The surface that this nanobody came to cover was built from helices and neighbouring loops of a protease inhibitor I9 family protein from Bacillaceae. It presented a mixture of charged, polar and hydrophobic side chains. Every structure and outcome described here came from computational prediction, and none was measured.

The target sequence, possibly one domain of a larger protein: MPTIYVDPLITMNTNEEITLIIHFRTLPAHAAVAIAKSSGYSLSQEKAEQEVEASHLRFRRDVQRFLSEVGIPFKINHIYKTVFNGVSLSIQGNKIPVLLQSPEIAAIYANKEFKINPPYLQY

The starting nanobody: QVQLVESGGGSVQAGGSLRLSCVASGDTSSIKAMGWFRQAPGKEREGVAALLTETDVTYYADSVKGRFTVSLDNAKNTVYLQMNSLKPEDTALYYCAASRRRSSYGLREKDADYWGQGTQVTVSA

Modelled complex:
């Protein structure tokens, strides 16, 4: 199973609601196009955008399966598709391990003094 | 844990066609990308075409786009490379490769976990 980066500032041993910034493994379209080109391939912006949309659909199915169907409350606050690909999501801290079963998740960060801090360095 | 076996290589005149096959066996459910690389004598190995197994999105090198088609038969765990309008510069040893990593940018050589032994394609004038 691929490793998920978990921001050490995240506290999971709590019933309190934690807001996470979740980065998906699927890259935003412009980054995918750039990396494909540097790897010797031709990838259109349109096809890359389709992969971004597909990643959000898969993530929605994951949270429905892992969270909604077992009665775990959550809220997707924002959807990000340009600087990074992912969501802002609120969930009880002690339910985060259940969320991390989604294979779409590459990294989670605490929503503290948030600026976009993309994980491009992880490539 | 995964074996890749290529077939379909051979000799053909310029303008001709060949179809390469690569059969995957073993833990094939772990494969997230498959594709083809080639290496001509005295040149670096280069990506030719790749596809993502979950979405069937395809990637092509500019030098083959419009002439080559990569496709997947999930029932047979087989990826194909249909090569049309072949040119002498397509002469190379063609390798199948596979990766366990999800990608939205194709298959990079450094990310390939499994490789076939290669099949020779020779295109004569």
């Amino acid at each position: 199973m691929p490793t998920i980066y978990v921001d050490p500032l995240i506290t999971m041993n709590t019933n309190e609601e934690i807001t996470l910034i979740i980065h998906f493994r699927t890259l935003p379209a412009h980054a995918a196009v750039a990396i494909a080109k540097s790897s010797g391939y031709s990838l259109s912006q349109e096809k890359a955008e389709q992969e971004v949309e597909a990643s959000h659909l898969r993530f929605r199915r994951d949270v429905q399966r892992f969270l909604s169907e077992v009665g775990i409350p959550f809220k997707i606050n924002h959807i990000y598709k340009t600087v990074f690909n992912g969501v802002s999501l609120s969930i009880q801290g002690n339910k985060i391990p259940v969320l991390l079963q989604s294979p779409e998740i590459a990294a989670i960060y605490a929503n503290k003094e948030f600026k976009i801090n993309p994980p491009y360095l992880q490539y | 844990q995964v074996q890749l076996v290529e077939s379909g290589g051979g000799s053909v005149q310029a303008g001709g066609s060949l179809r390469l096959s690569c059969v995957a066996s073993g833990d094939t459910s772990s494969i997230k990308a498959m594709g083809w690389f080639r290496q001509a004598p005295g040149k670096e190995r280069e990506g030719v075409a790749a596809l993502l197994t979950e979405t069937d999105v395809t990637y092509y090198a500019d030098s083959v786009k419009g002439r080559f088609t990569v496709s997947l038969d999930n029932a047979k765990n087989t990826v194909y490379l249909q090569m049309n309008s072949l040119k002498p510069e397509d002469t190379a040893l063609y390798y199948c490769a596979a990766s366990r990593r999800r990608s939205s940018y194709g298959l990079r050589e450094k990310d390939a976990d499994y490789w076939g032994q290669g099949t020779q394609v020779t295109v004569s004038a």

Residues are numbered sequentially along each chain, not by an antibody scheme. Each mutant was made from the best design so far, called the baseline, and compared with it. The first baseline, the starting nanobody, had no reliably predicted position on the target.

The first mutant carried tryptophan in place of Tyr59 in CDR2, with serine in place of Gly106 and methionine in place of Leu107 in CDR3. None of the old residues had dependable contacts. It was predicted to bind more weakly. It too lacked a settled pose, so no contact could explain the difference.

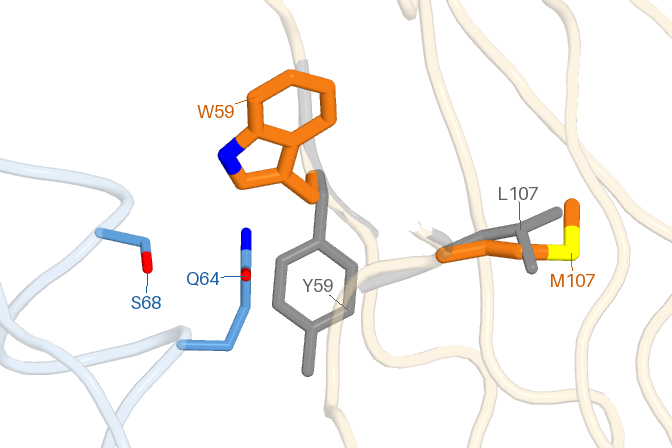
Tryptophan at 59 and methionine at 107 near target Gln64 and Ser68, with the old binder laid onto the new pose, old side chains gray, new ones orange and target residues blue. Only one of the repeated predictions is pictured each time, with dashes for its possible hydrogen bonds; the text counts only contacts that most of the models share.

Next, again with no established contacts to lose, came leucine in place of Ala33 in CDR1 and tyrosine in place of Arg102 in CDR3. The pair was expected to enhance affinity greatly and became the baseline. A defined interface appeared, with Tyr102 lying against target Arg25, Thr26 and Glu51 and hydrogen bonding to the latter two. Leu33 made no consistent contact. A neutral ring with a hydroxyl plausibly suited the neighbourhood of Arg25 better than another positive charge, although an indirect contribution from Leu33 remained possible.

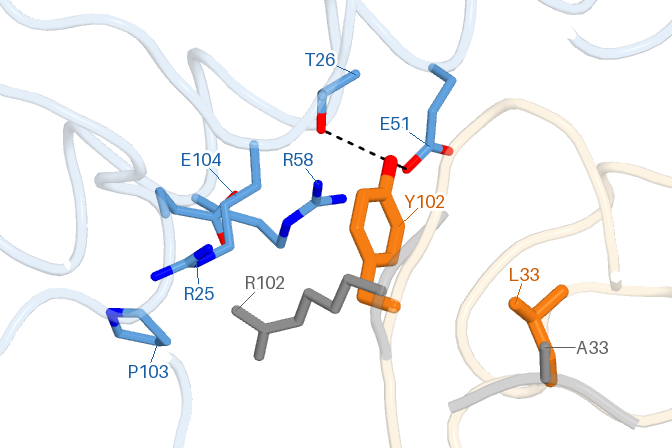
Tyrosine at 102 and leucine at 33, with target Arg25, Thr26, Glu51 and Arg58.

The third mutant had leucine in place of Tyr105 and lysine in place of Gly106. The tyrosine had rested on target Leu27, Ile35 and Ala36, while the glycine only grazed target Tyr41. Predicted binding was much weaker, and the pose became uncertain. Either the lost ring or a long, charged side chain in a spot that had held none could have been responsible.

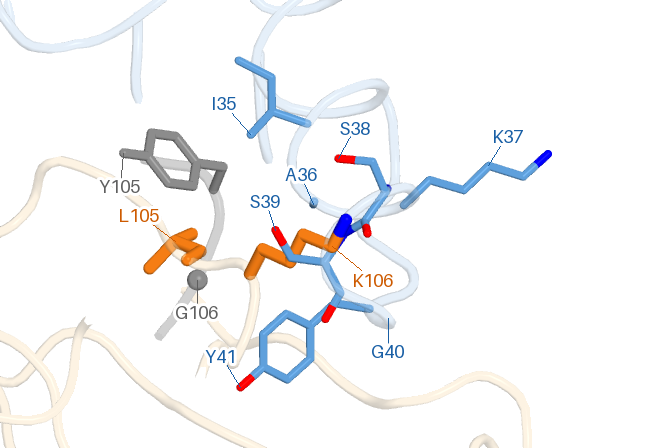
Leucine at 105 and lysine at 106, laid onto the earlier pose near target Ile35, Ala36 and Tyr41.

A single CDR2 edit put phenylalanine in place of Ala50, which had touched target Tyr41. This mutant underperformed in silico. Phe50 still met Tyr41, but the hydrogen bond to target Ser42 passed from binder Lys65 to Asp62, and binder Arg108 lost its contact with target Ser39. The bulkier side chain may have nudged this edge of the interface out of its earlier fit.

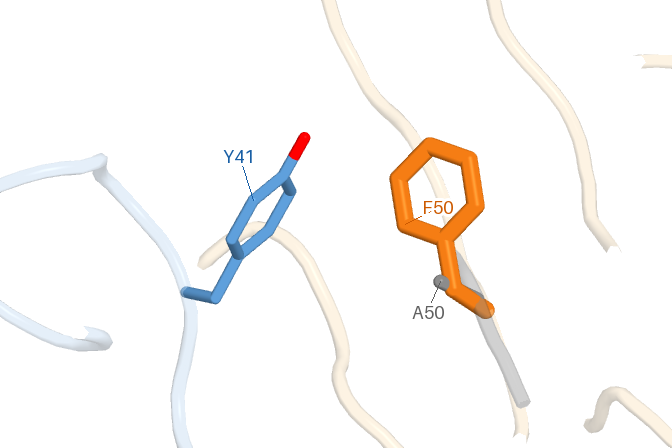
Phenylalanine at 50 beside target Tyr41.

Leucine in place of Tyr105 was then tested alone, altering the residue that covered target Leu27, Ile35 and Ala36. The edit was predicted to destabilize the complex severely. No reliable pose remained, so this edit sufficed for a large loss without the lysine at 106. Hydrophobic character was apparently not enough, and the patch probably needed the reach and flat face of tyrosine, or perhaps its hydroxyl.

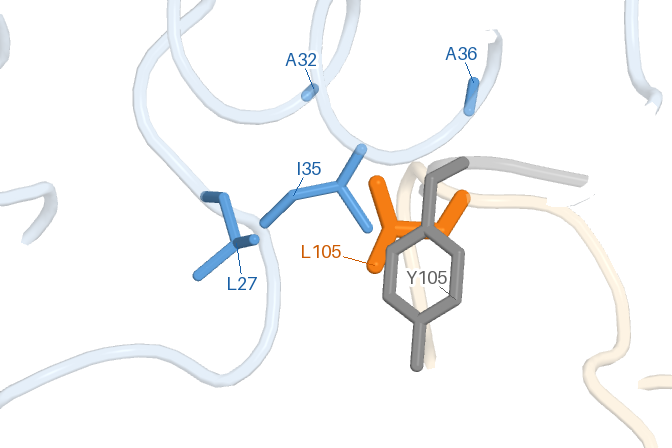
Leucine at 105 with target Leu27, Ala32, Ile35 and Ala36.

The sixth mutant had asparagine in place of Ser104, a CDR3 residue that touched target Thr26 and hydrogen bonded to the backbone of target Leu27. It was predicted to bind more tightly and took over as the baseline. Asn104 kept both interactions and also packed against Leu27, suggesting that the slightly longer polar side chain filled the site better. Elsewhere, binder Glu54 gained a salt bridge with target Arg25. Binder Leu52 and Thr55 lost their contacts with target Glu51, and Lys65 no longer packed against target Ser42.

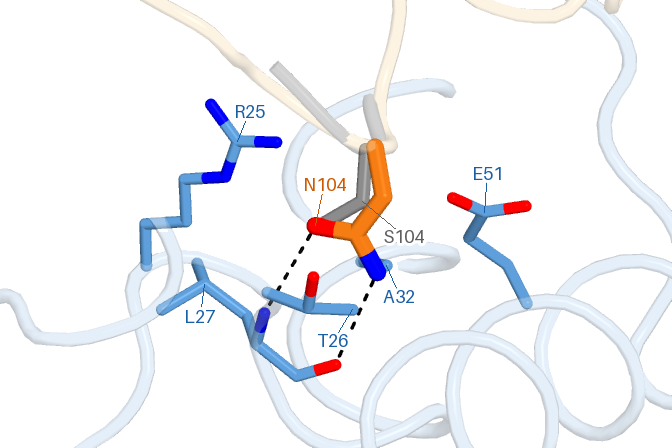
Asparagine at 104 among target Arg25, Thr26, Leu27, Ala32 and Glu51.

Proline in place of Gly106 was combined with serine in place of Arg108. Both old residues made only glancing contacts, the glycine with target Tyr41 and the arginine with target Ile35 and Ser39. The pair was expected to reduce affinity sharply. The nanobody could no longer be placed with confidence. Glycine allows backbone angles that proline forbids, so CDR3 may have been distorted, though the serine's part was unknown.

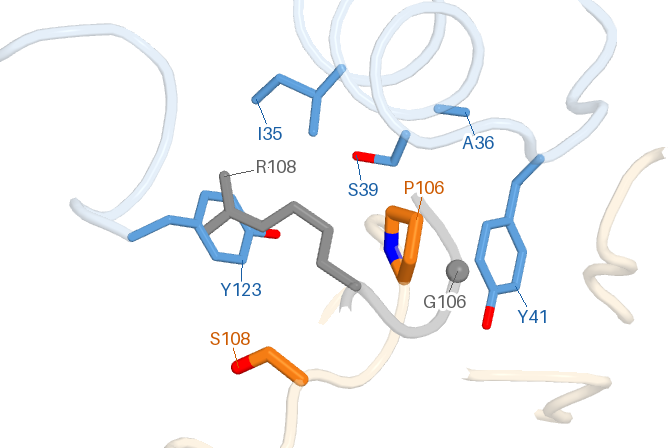
Proline at 106 and serine at 108 near target Ile35, Ala36, Ser39 and Tyr41.

The eighth mutant carried aspartate in place of Glu54, arginine in place of Tyr102 and alanine in place of Asn104. The old residues had supplied, respectively, the salt bridge to target Arg25, hydrogen bonds to target Thr26 and Glu51, and the bond to the Leu27 backbone. It underperformed badly in silico and had no dependable pose. A shorter acid, a missing ring and a side chain unable to hydrogen bond could each have contributed.

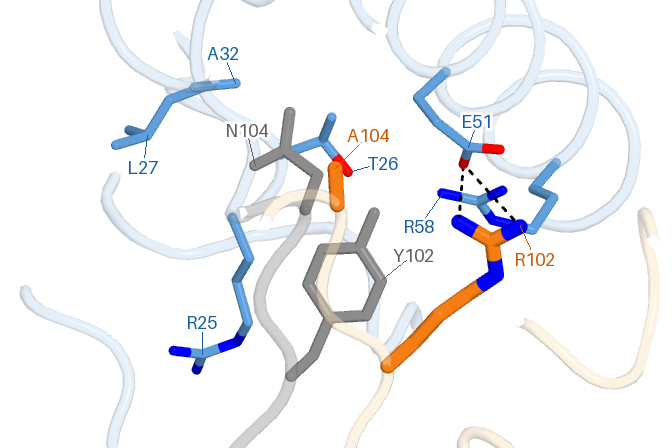
Arginine at 102 and alanine at 104, with target Arg25, Thr26, Leu27, Glu51 and Arg58.

Glycine in place of Tyr59 and leucine in place of Tyr102 came next. The first tyrosine had lain on target Tyr41 and Leu43, and the second had engaged target Arg25, Thr26 and Glu51. Much weaker binding was predicted, with no settled pose. Removing rings from separate parts of the interface probably cost considerable packing, and leucine could not replace the hydroxyl's hydrogen bonds.

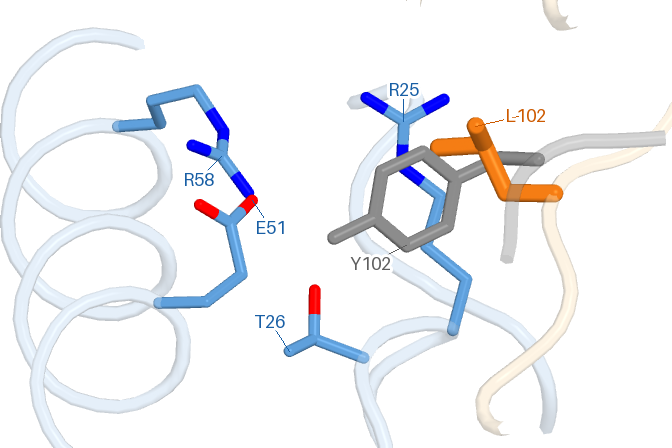
Leucine at 102, laid onto the earlier pose beside target Arg25, Thr26, Glu51 and Arg58.

The tenth mutant had tryptophan in place of Lys32, a CDR1 residue without a lasting target contact, and leucine in place of Asn104, which sat against target Thr26 and Leu27. These edits were predicted to destabilize the complex greatly. The pose was again unresolved. Leucine resembles asparagine in size, but its side chain cannot hydrogen bond to the Leu27 backbone. That was one likely cost, and the large tryptophan may have been another.

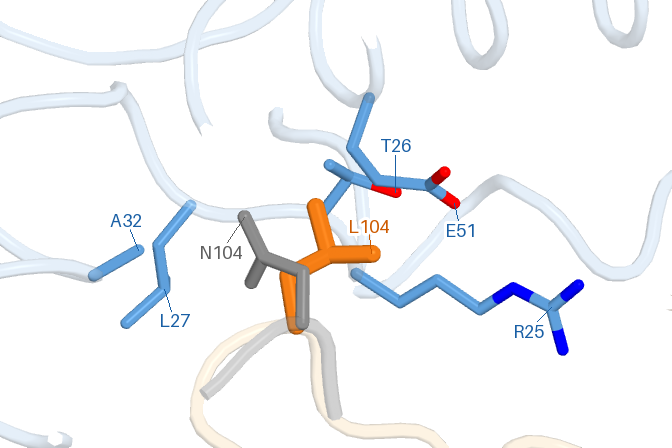
Leucine at 104, laid onto the earlier pose near target Thr26, Leu27 and Ala32.

Arginine in place of Tyr102 and serine in place of Asn104 restored the starting residues at the positions facing target Arg25, Thr26, Leu27 and Glu51. This mutant was predicted to bind far more weakly. It had a pose, but Arg102 lay against target Arg58, binder Arg101 approached target Arg25, and the Glu54 salt bridge was gone. Ser104 now touched target Glu51, and new packing joined binder Val57 to target Lys47 and Arg101 to target Pro2. Serine had been workable alongside Tyr102, so the lost tyrosine and repulsion between positive charges seemed the larger problem.

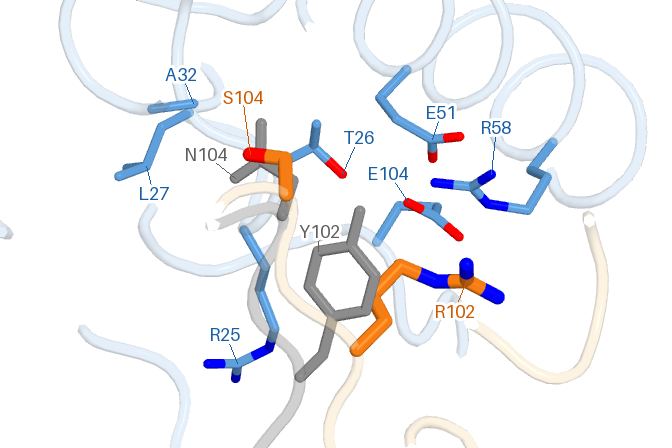
Arginine at 102 and serine at 104, with target Arg25, Thr26, Glu51 and Arg58.

The twelfth mutant combined histidine in place of Tyr59, valine in place of Tyr102 and aspartate in place of Asn104. The old residues had covered target Tyr41 and Leu43 on one side and Arg25, Thr26 and Leu27 on the other. A large drop in affinity was expected, and no trustworthy pose emerged. Smaller replacements for both tyrosines offered a plausible explanation, but the edits could not be judged separately.

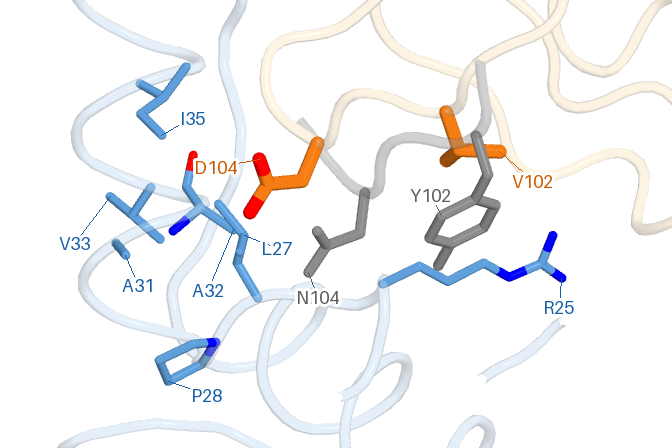
Aspartate at 104 and valine at 102, laid onto the earlier pose near target Arg25, Leu27 and Ala32.

Arginine in place of Asn104 was paired with aspartate in place of Tyr105. The asparagine had bonded to the target's Leu27 backbone, and the tyrosine by now covered target Ala32 as well as Leu27, Ile35 and Ala36. In silico, the mutant underperformed by a wide margin. It had no reliable placement, perhaps because burying charges against a largely nonpolar patch means giving up water for little in return.

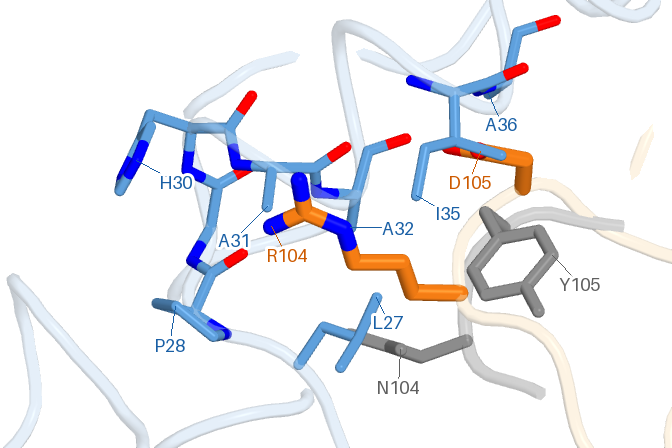
Arginine at 104 and aspartate at 105, laid onto the earlier pose near target Leu27, Ala32, Ile35 and Ala36.

The fourteenth mutant had glutamine in place of Tyr102, tyrosine in place of Asn104 and phenylalanine in place of Tyr105. Together the old residues had spanned target Arg25 to Leu27, Glu51 and the helical patch around Ile35. The complex was predicted to be strongly destabilized, and its geometry became uncertain. Losing the ring at 102 or crowding 104 might have sufficed, leaving open whether phenylalanine alone could serve at 105.

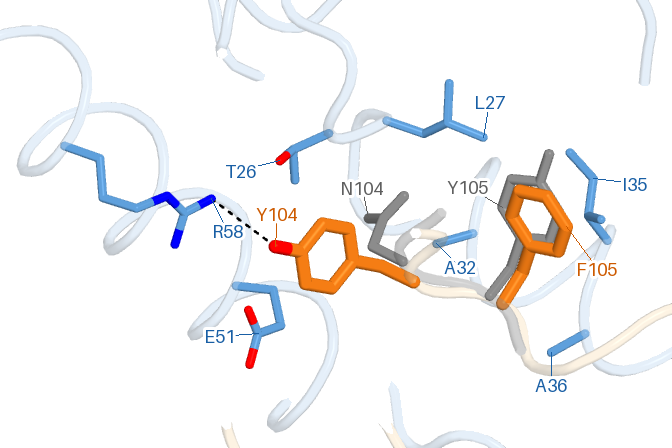
Tyrosine at 104 and phenylalanine at 105, with target Thr26, Leu27, Ala32 and Ile35.

Proline in place of Ala50, next to target Tyr41, was tested with arginine in place of Tyr102, the partner of target Arg25, Thr26 and Glu51. The combination was expected to reduce affinity greatly. Pro50 kept the Tyr41 contact. Arg102 touched target Pro103 and formed a salt bridge with target Glu104, but it also lay near target Arg58. Binder Arg101 again approached target Arg25, which lost its bridge to Glu54. The new ion pair apparently did not offset these costs, though proline may also have strained the binder.

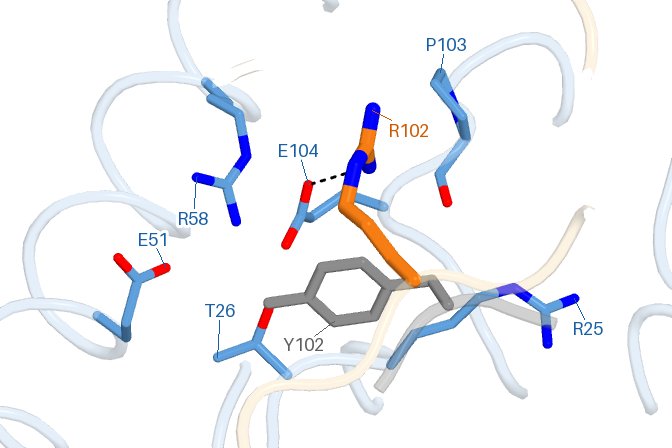
Arginine at 102 with target Arg25, Arg58, Pro103 and Glu104.

The sixteenth mutant carried aspartate in place of Asn104, which touched target Thr26 and Leu27, and lysine in place of Arg108, which brushed target Ile35 and Ser39. It was predicted to bind more weakly. Asp104 preserved the packing and the backbone hydrogen bond, and Lys108 rested on Ser39. Binder Leu52 and Thr55 regained target Glu51, while Glu54 lost its bridge to Arg25. These contacts gave no clear explanation, although partly burying the aspartate's charge may have been costly.

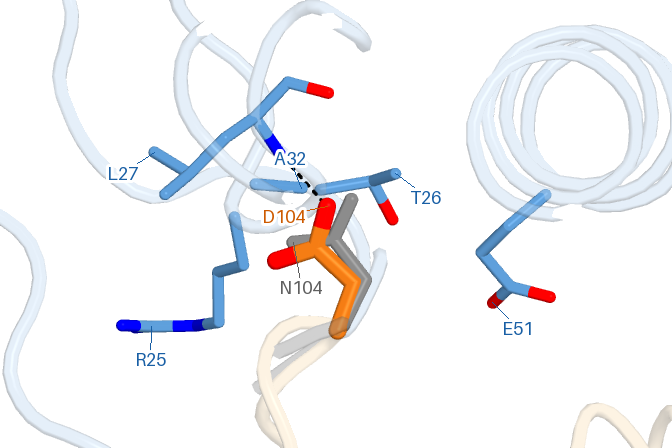
Aspartate at 104 among target Arg25, Thr26, Leu27, Ala32 and Glu51.

Another mutant combined tyrosine in place of Lys32, valine in place of Thr53 and glutamine in place of Arg108. Of the old residues, only the arginine regularly reached the target, lightly touching Ile35 and Ser39. This mutant outperformed the baseline in silico, and its edits were kept. Tyr32 packed against and hydrogen bonded to target Arg25, Gln108 hydrogen bonded to target Ser39, and Val53 made no persistent contact. Binder Glu54 moved its salt bridge from Arg25 to target Arg58, while Leu52 and Thr55 recovered their contacts with Glu51. Exchanging positive side chains for neutral hydrogen-bonding ones probably helped, but no edit was isolated.

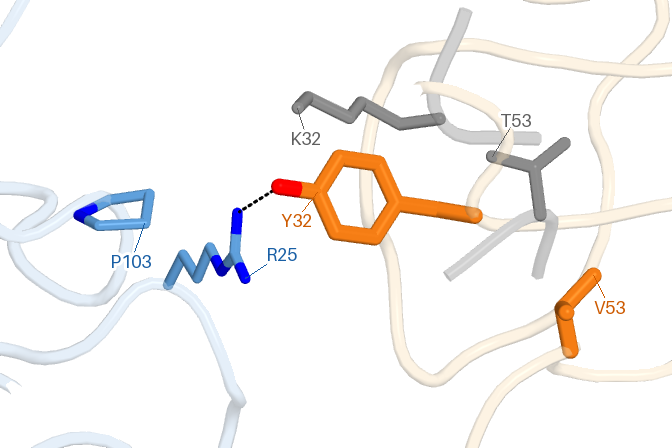
Tyrosine at 32 and valine at 53, with target Arg25 and Pro103.

That mutant was the best design overall. It differed from the start by Tyr32, Leu33, Val53, Tyr102, Asn104 and Gln108, had a confidently modelled interface, and was predicted to bind far more tightly.

Its sequence: QVQLVESGGGSVQAGGSLRLSCVASGDTSSIYLMGWFRQAPGKEREGVAALLVETDVTYYADSVKGRFTVSLDNAKNTVYLQMNSLKPEDTALYYCAASRRYSNYGLQEKDADYWGQGTQVTVSA

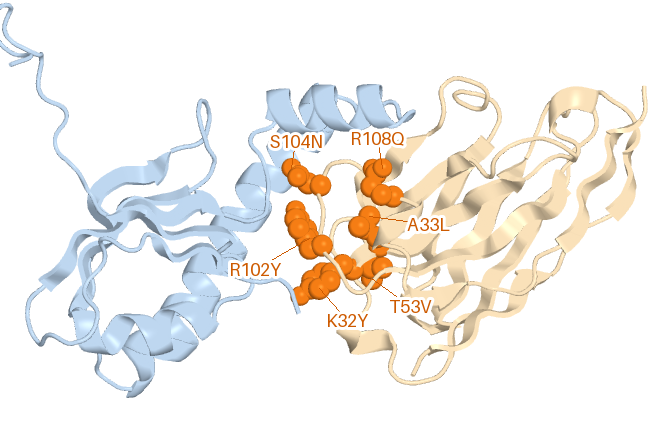
The whole final complex, with the target pale blue, the binder pale orange and the side chains that differ from the start as orange spheres.

The predictions favored an interface centred on CDR3. They preferred tyrosine at 102 against target Arg25, Thr26 and Glu51, a compact polar residue at 104, best of all asparagine, for the Leu27 backbone, and tyrosine at 105 over Leu27, Ala32, Ile35 and Ala36. The single edits at 104 and 105 gave the most direct evidence.

Around that core, the favored design met target Arg25 with Tyr32, Arg58 with the acidic Glu54, Glu51 with Leu52 and Thr55, Lys47 with Val57, and Ser39 with the neutral Gln108. The target loop from Tyr41 to Leu43 took the ring of binder Tyr59, hydrogen bonds from the backbones of Tyr60 and Leu107, and another from Lys65.

The predictions disfavored leucine at 105 and the bulk of phenylalanine at 50. With less certainty, because those edits came in combinations, they also argued against replacing Gly106 or Tyr59, putting large or nonpolar side chains at 104, and placing a positive charge at 102, near the target's Arg25 and Arg58.